# Designing a minibinder for a Zixibacteria DinB-like protein

The target was a DinB-like domain-containing protein from the unclassified candidate division Zixibacteria.

Target sequence: MFFSMLFTELIEKANKIVDDLMAVIEEMDNKEITASKTIGEWSVKDTLAHITIWEEEAAKAFEIWKLGIEPDWLHIKDLDEFNNTTVKERRRLSLSKIKEQLRMVHNGVIENIKSVSEDEYLNRGGIPKWLIILITSHIDEHTAKIKAYKNSLKGRT

Starting binder sequence: MTEEEIDEIIAAFFEYMEEHGLADKAEKYADDFREALRFLSRNPRAKDLNLKTDEDHIKFFLKFIGLDLDN

Predicted complex (target, then binder):
């Protein structure tokens, strides 16, 4: 198994997933993005904040992992409460600010992942699965919800 | 949690996802879910999550990955 090939593919996939998300958002107007309760109880903007929050959580957990410690996530006692509280706290921010935060945290996580040597990953059992999920699948699944909403807008205007 | 218990929850996961029209997602995520269950099994704080049933574990995992099926 060529770790460097798999590592490069992961990074390219994670970056493409964020680029695809941003492209979807770019096709929507502010009214569509800020409309409440369009993604379950959230707006598209809320969903972007949620993605950003979990990339921040991934960044924090990765720092713990780098110390040789398996993250225990003790600060999150209830996922629903955490998700709703953290999203609510970011509603005061503009769309432009949320997009900026998402780009910054994503790029920071990617650079931090790259800073760890291949040998350290191999000695630790590879890249943590929770990290892979949070920078790829988690974003991709939420992007699918945004696409579904966007498609539902056909014929409304 | 034993390997037998994990296998039982994984079987329930496939059934649950098929019931919700997401059989392809079950295949996509089954290995990740198995690893998550092993993580919960070795984490002493997992008791604080109050995950008692197979469905509790399934719903927790789906929420974590962003595949939220509940309204």
């Amino acid at each position: 198994m060529f770790f460097s090939m798999l590592f490069t593919e992961l990074i390219e996939k994670a970056n493409k997933i964020v680029d695809d998300l941003m492209a979807v958002i770019e096709e929507m107007d502010n009214k569509e993005i800020t409309a409440s309760k369009t993604i379950g109880e959230w707006s598209v903007k809320d969903t972007l904040a949620h993605i950003t929050i979990w990339e921040e959580e991934a960044a924090k957990a990765f720092e713990i992992w780098k110390l040789g410690i398996e993250p225990d996530w003790l600060h999150i006692k209830d996922l629903d409460e955490f998700n709703n509280t953290t999203v609510k706290e970011r509603r005061r921010l503009s769309l432009s600010k949320i997009k900026e935060q998402l780009r910054m945290v994503h790029n920071g996580v990617i650079e931090n992942i790259k800073s760890v040597s291949e040998d350290e990953y191999l000695n630790r059992g590879g890249i943590p699965k929770w990290l892979i999920i949070l920078i790829t699948s988690h974003i991709d699944e939420h992007t699918a919800k945004i696409k579904a909403y966007k498609n539902s807008l056909k014929g409304r205007t | 949690m034993t390997e037998e218990e994990i296998d039982e929850i994984i079987a329930a996961f496939f059934e649950y996802m098929e019931e919700h029209g997401l059989a392809d997602k079950a295949e996509k995520y089954a290995d990740d879910f198995r690893e998550a269950l092993r993580f919960l099994s070795r984490n002493p704080r997992a008791k604080d999550l109050n995950l008692k049933t197979d469905e509790d574990h399934i719903k927790f995992f789906l929420k974590f990955i962003g595949l939220d099926l509940d309204n």

Every structure and binding outcome here came from computation rather than experiment.

## 1. Lys28Arg

We began with Lys28Arg, and the binder's engagement with the target likely intensified. The lysine, on binder helix 2, had only grazed the target's Glu141, whereas arginine formed salt bridges with both Asp140 and Glu141. Its broad, charged tip was presumably better at spanning two neighboring carboxylates. Elsewhere, the binder's Lys25 settled against Glu141, and its tail gained contacts with the target's Lys145 and Trp42. This candidate became the parent.

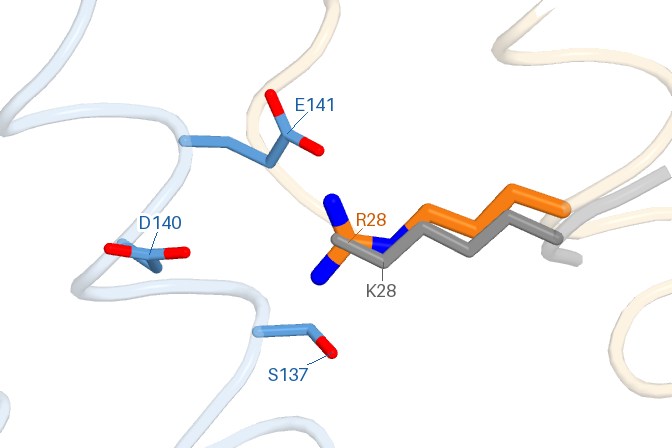
Lys28Arg near target Ser137, Asp140 and Glu141, with the old side chain in gray, the new one in orange and target residues in blue. Only one of the repeated predictions is pictured each time, with dashes for its possible hydrogen bonds; the text counts only contacts that most of the models share.

## 2. Arg45Lys

Arg45Lys in the binder sharply weakened predicted binding. On helix 3, the arginine had paired with the target's Asp72 and rested against Leu74. Lysine kept the positive charge, yet the candidate had no reliable placement on the target. Charge alone, it seemed, could not replace arginine's reach and flat, hydrogen-bonding tip.

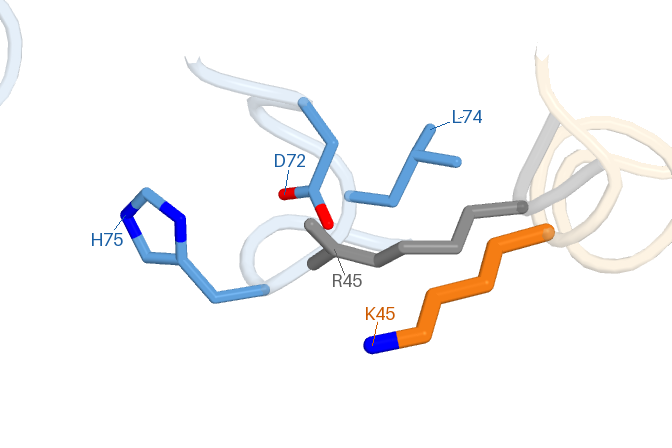
Arg45Lys beside target Asp72, Leu74 and His75.

## 3. Ala36Phe and Arg45Lys

For Ala36Phe with Arg45Lys, the predicted change in binding was a large decrease. The alanine on helix 2 had made no consistent target contact, while Arg45 had held the target's Asp72 and Leu74. No dependable complex emerged. Since Arg45Lys had done the same on its own, we learned little about the phenylalanine.

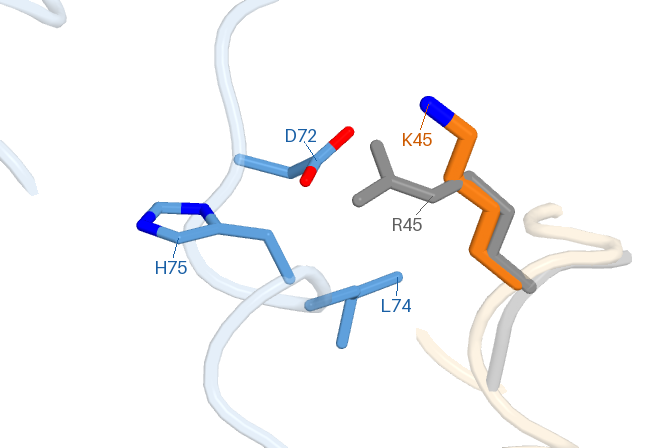
Arg45Lys, overlaid on the parent's pose, near target Asp72, Leu74 and His75.

## 4. Phe39Glu

The Phe39Glu variant, set against the parent, was predicted to be a far weaker binder. The ring on helix 2 had lain against the target's Glu70, Asp72 and Leu74, and with glutamate the docking became uncertain. In this parent, giving up a bulky ring and adding negative charge beside two acids probably left nothing to make up for the lost packing.

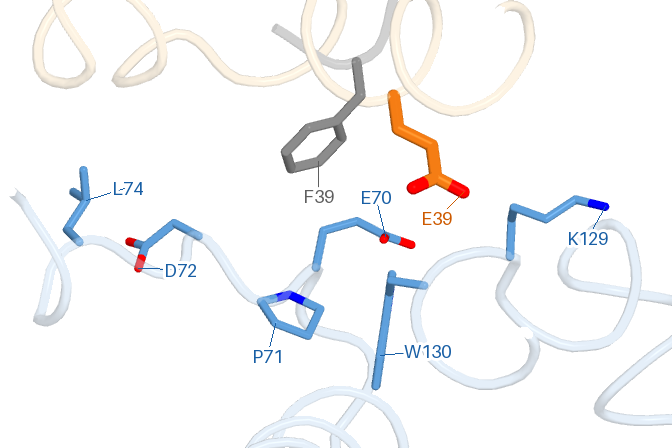
Phe39Glu among target Glu70, Asp72, Leu74, Lys129 and Trp130.

## 5. Tyr29Arg

With Tyr29Arg, engagement with the target likely faded a great deal. This helix 2 tyrosine had done two jobs, packing against the target's Ser137 and Glu141 and hydrogen bonding to Glu141. You might expect arginine to suit a glutamate, but no trustworthy binding mode appeared. The rigid ring and its hydroxyl apparently mattered more than another positive charge.

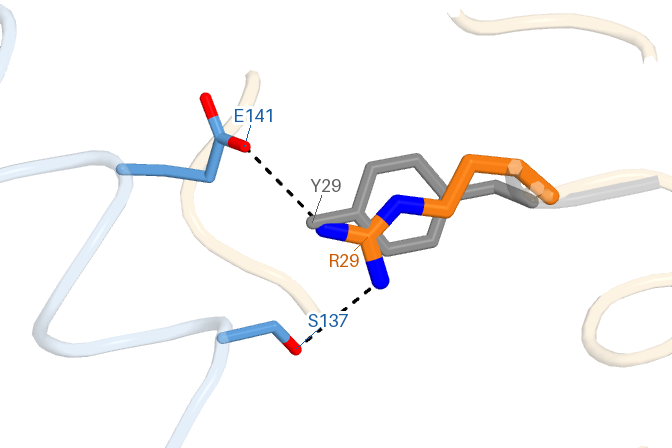
Tyr29Arg next to target Ser137 and Glu141.

## 6. Arg42Tyr and Arg45Met

Arg42Tyr and Arg45Met together greatly weakened modelled binding. The binder's Arg42, on helix 2, had formed a salt bridge with the target's Glu70, and Arg45 had formed one with Asp72. Two neutral replacements left the candidate without a settled position. Losing both charges opposite an acidic loop was a plausible cause, though we could not divide the blame.

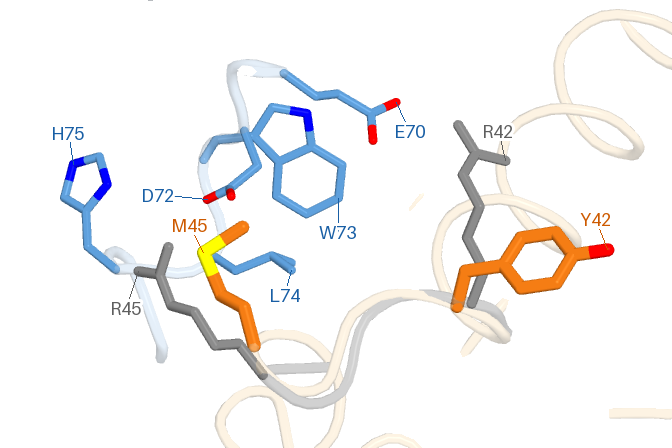
Arg42Tyr and Arg45Met, overlaid on the parent's pose, near target Glu70, Asp72, Trp73 and Leu74.

## 7. Arg45Glu

For Arg45Glu, the computed change in binding was a steep decrease. Here an acid replaced the binder's partner for the target's Asp72, and the complex could no longer be placed with confidence. Repulsion may have contributed, although even lysine had not sufficed at this position.

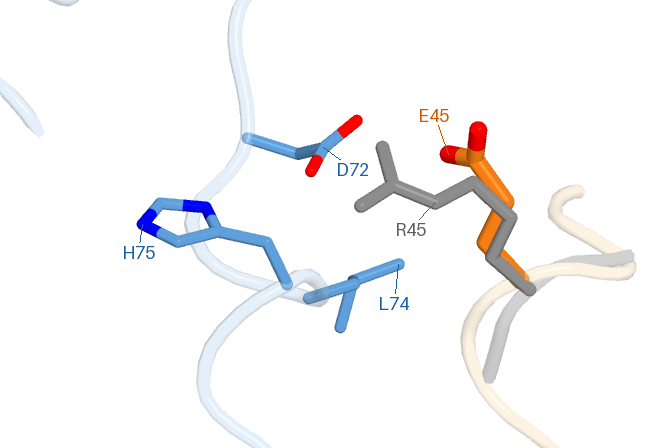
Arg45Glu, overlaid on the parent's pose, beside target Asp72, Leu74 and His75.

## 8. Phe39Asp and Asp68Glu

The candidate carrying Phe39Asp and Asp68Glu was predicted to bind far more weakly than the parent. Phe39 had packed along the target's acidic loop. Asp68, in the binder's tail, had sat near the like-charged target Asp80 while making a backbone hydrogen bond to Lys145. No convincing arrangement remained. Trading the ring for a short acid was the more drastic change, but the two effects could not be separated.

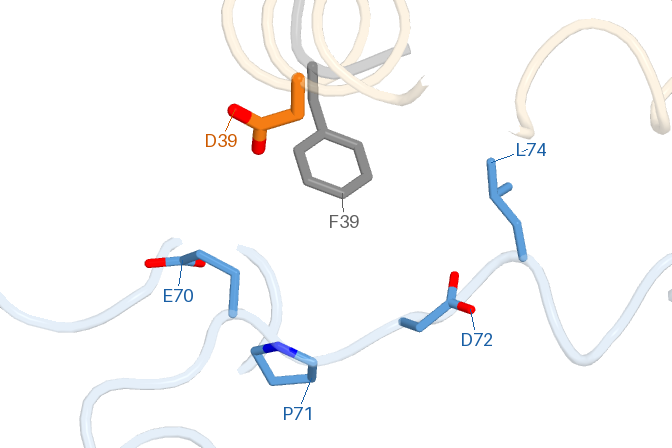
Phe39Asp near target Glu70, Pro71, Asp72 and Leu74.

## 9. Leu67Ile

With Leu67Ile, the binder's engagement likely faded. Both side chains, in the loop after helix 4, packed against the target's Glu141, so the direct contact did not explain it. The losses lay elsewhere: the binder's Asp32 gave up a salt bridge to the target's Lys129, and the tail lost contacts with the target's Lys145 and Trp42. Isoleucine branches closer to the backbone, which may have shifted the tail.

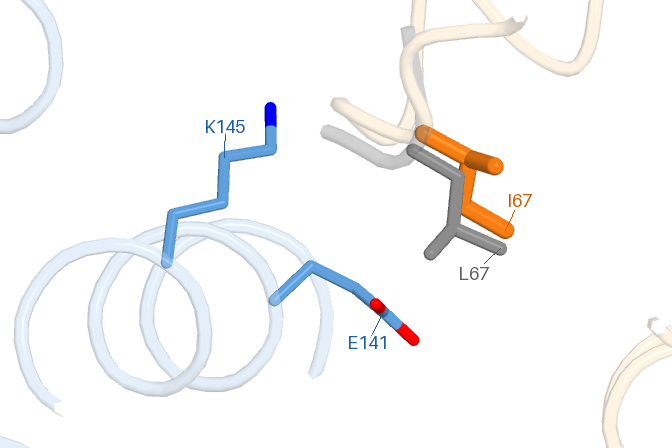
Leu67Ile beside target Glu141 and Lys145.

## 10. Arg28Lys and Lys63Ala

Arg28Lys and Lys63Ala in the binder severely weakened predicted binding, leaving no credible complex. The first mutation undid the arginine that bridged the target's Asp140 and Glu141. The second removed a helix 4 lysine that had packed on the target's Leu79 and Asp80 and paired with Asp80's charge. The starting design had docked with Lys28, so the loss of Lys63 probably mattered in its own right.

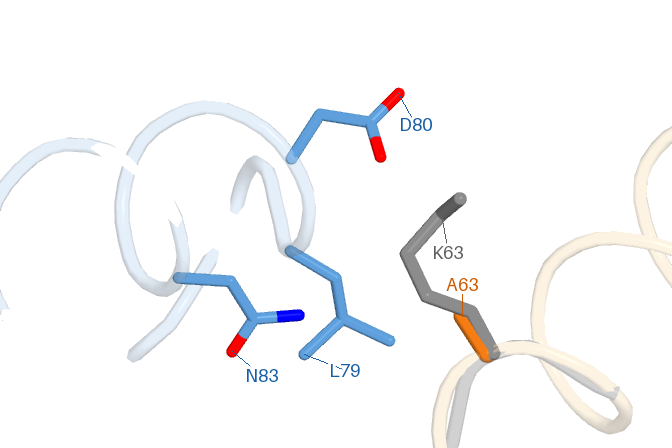
Lys63Ala, overlaid on the parent's pose, near target Leu79, Asp80 and Asn83.

## 11. Arg45Asn

For Arg45Asn, the predicted change in binding was a large drop, with no clear docking position. Asparagine can hydrogen bond, but it is short and neutral. It probably could not reproduce arginine's combination of pairing with the target's Asp72 and covering Leu74.

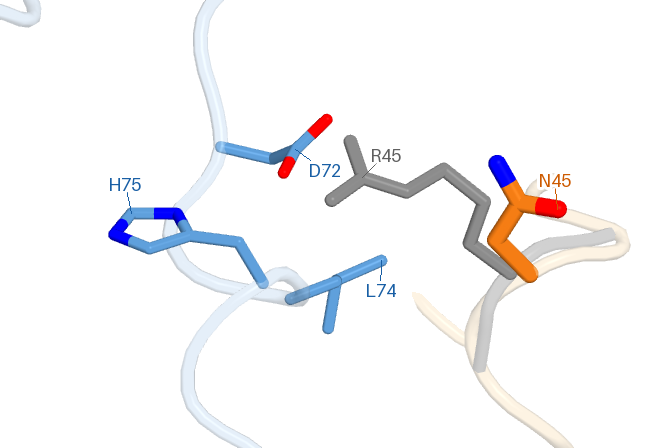
Arg45Asn, overlaid on the parent's pose, beside target Asp72, Leu74 and His75.

## 12. Asp48Tyr

The Asp48Tyr variant, compared with the parent, was a much weaker binder in the predictions. The aspartate on helix 3 had rested against the target's Lys77, and with tyrosine the placement became unreliable. A large neutral ring may have crowded the site or sacrificed a useful attraction, but that modest contact hardly explained so large a loss.

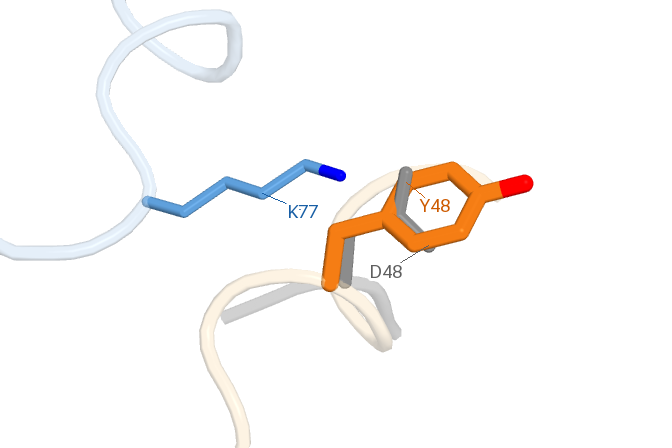
Asp48Tyr, overlaid on the parent's pose, next to target Lys77.

## 13. Ala36Phe and Phe39Glu

With Ala36Phe and Phe39Glu together, engagement with the target likely intensified greatly. Where alanine had made no lasting contact, the new Phe36 packed against the target's Trp130. Glu39 gave up the old ring's contacts with the target's Asp72 and Leu74, packing instead on Pro128, Lys129 and Trp130 and hydrogen bonding to the backbone of the latter two. It also stayed against the target's Glu70, despite their like charges.

There were other trades. The binder's Arg42 went from a salt bridge with Glu70 to packing against it, and Asn43 gained packing and a hydrogen bond to Glu70's backbone. The binder's Lys25 and Asp32 lost packing on the target's Glu141 and Ile133, respectively.

Now, remember that Phe39Glu alone had been predicted to do serious harm. Phe36 therefore changed the picture, perhaps by restoring aromatic bulk one helical turn away and letting the glutamate reach the target's backbone. Ala36Phe was never tried alone, so we could not say how much the glutamate added. Both mutations were carried into the new parent.

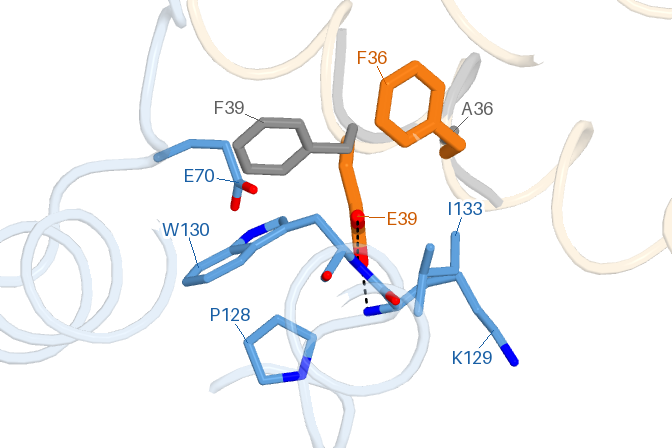
Ala36Phe and Phe39Glu, with the old binder overlaid on the new pose, near target Glu70, Pro128, Lys129, Trp130 and Ile133.

## 14. Glu39Asp

Glu39Asp in the binder greatly weakened predicted binding. Aspartate, with the same charge but one carbon fewer, only brushed the target's Lys129 and Trp130, and both backbone hydrogen bonds disappeared. The binder's Glu35 gained a salt bridge to Lys129 and its Asn43 shifted toward the target's Pro71 and Asp72, but these did not compensate. Reach seemed to be what the acid needed.

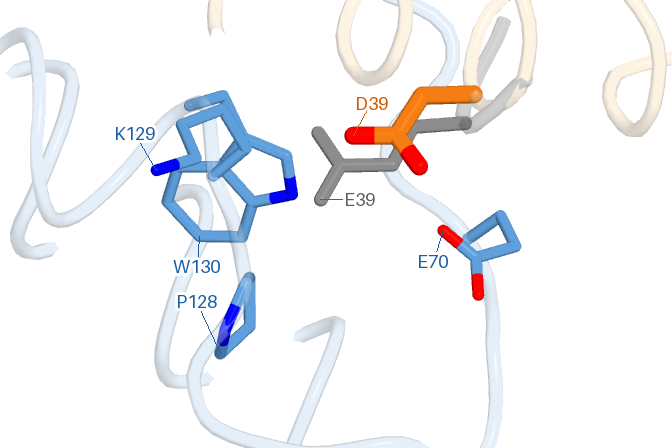
Glu39Asp among target Glu70, Pro128, Lys129 and Trp130.

## 15. Ala46His

For Ala46His, the predicted change in binding was essentially none. The alanine on helix 3 had touched the target's Asp72, while histidine found no stable partner. The binder's Asn43 moved over to the target's Pro71 and Asp72, and several contacts with Glu70 lapsed. These exchanges apparently balanced out, and the parent stayed.

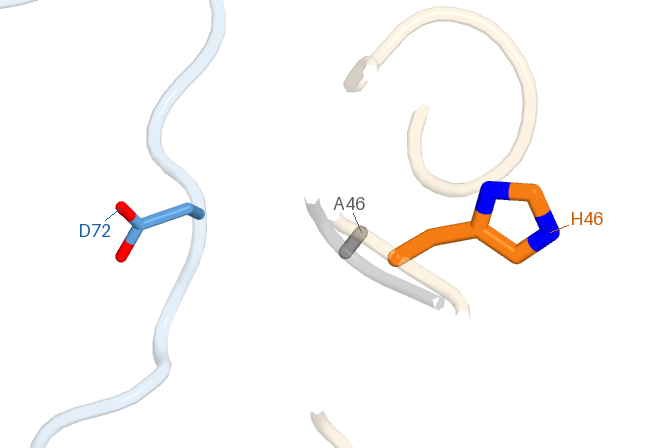
Ala46His beside target Asp72.

## 16. Leu49Lys and Leu67Glu

The variant with Leu49Lys and Leu67Glu, set against the parent, was predicted to be a far weaker binder. Leu49, on helix 3, had nestled against the target's Trp73, Leu74 and Lys77, whereas lysine kept no consistent contact. Leu67 had packed on the target's Glu141, and glutamate put a like charge there instead. The binder's Glu39 also lost packing on the target's Glu70 and Trp130. Either swap of a hydrophobic side chain for a charged one could have been responsible.

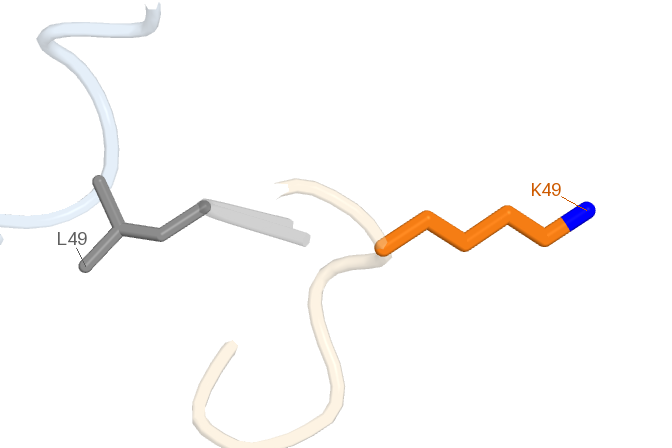
Leu49Lys, with the old binder overlaid on the new pose and no target residue near enough to be drawn.

## The resulting design

The best design was candidate 13, which carried Lys28Arg, Ala36Phe and Phe39Glu. It had a confidently modelled interface and was predicted to bind far better than the starting design.

Final binder sequence: MTEEEIDEIIAAFFEYMEEHGLADKAERYADDFREFLRELSRNPRAKDLNLKTDEDHIKFFLKFIGLDLDN

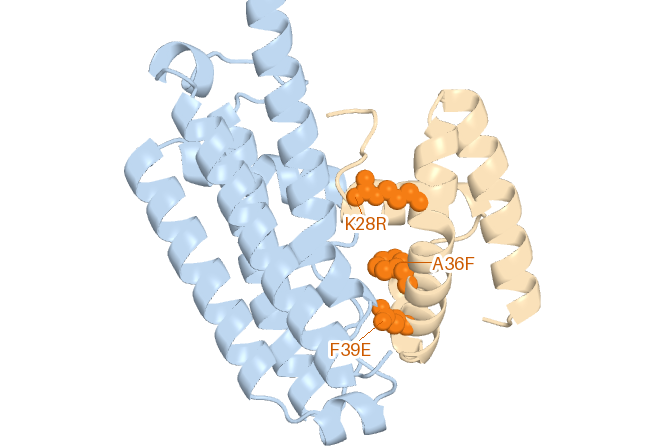
The whole final complex, with the target in pale blue, the binder in pale orange and the side chains that differ from the start as orange spheres.

## What this target wants

So, what did the predictions favor? Opposite the target's acids, they favored particular positive side chains: binder Arg28 for Asp140 and Glu141, Arg45 for Asp72, and probably Lys63 for Asp80. Tyr29 supplied both a ring and a hydrogen bond at the target's Glu141. Around the target's Lys129 and Trp130, they favored aromatic Phe36 paired with Glu39, an acid long enough to reach the backbone.

Hydrophobic packing completed the modelled interface. The binder's Leu49 met the target's Trp73 and Leu74, and Leu67 rested on Glu141. On helix 4, Phe60, Phe61, Phe64 and Ile65 covered a surface including the target's Trp54, Leu79, Ile133 and Leu134, although none of those four was varied.

The predictions argued against replacing binder Arg45, introducing Glu39 without Phe36, placing arginine at 29 or tyrosine at 48, and charging positions 49 and 67 together. They also warned against trusting conservative swaps, since Arg45Lys, Glu39Asp and Leu67Ile all lowered computed binding. On this target, a side chain's length and shape appeared to count as much as its charge.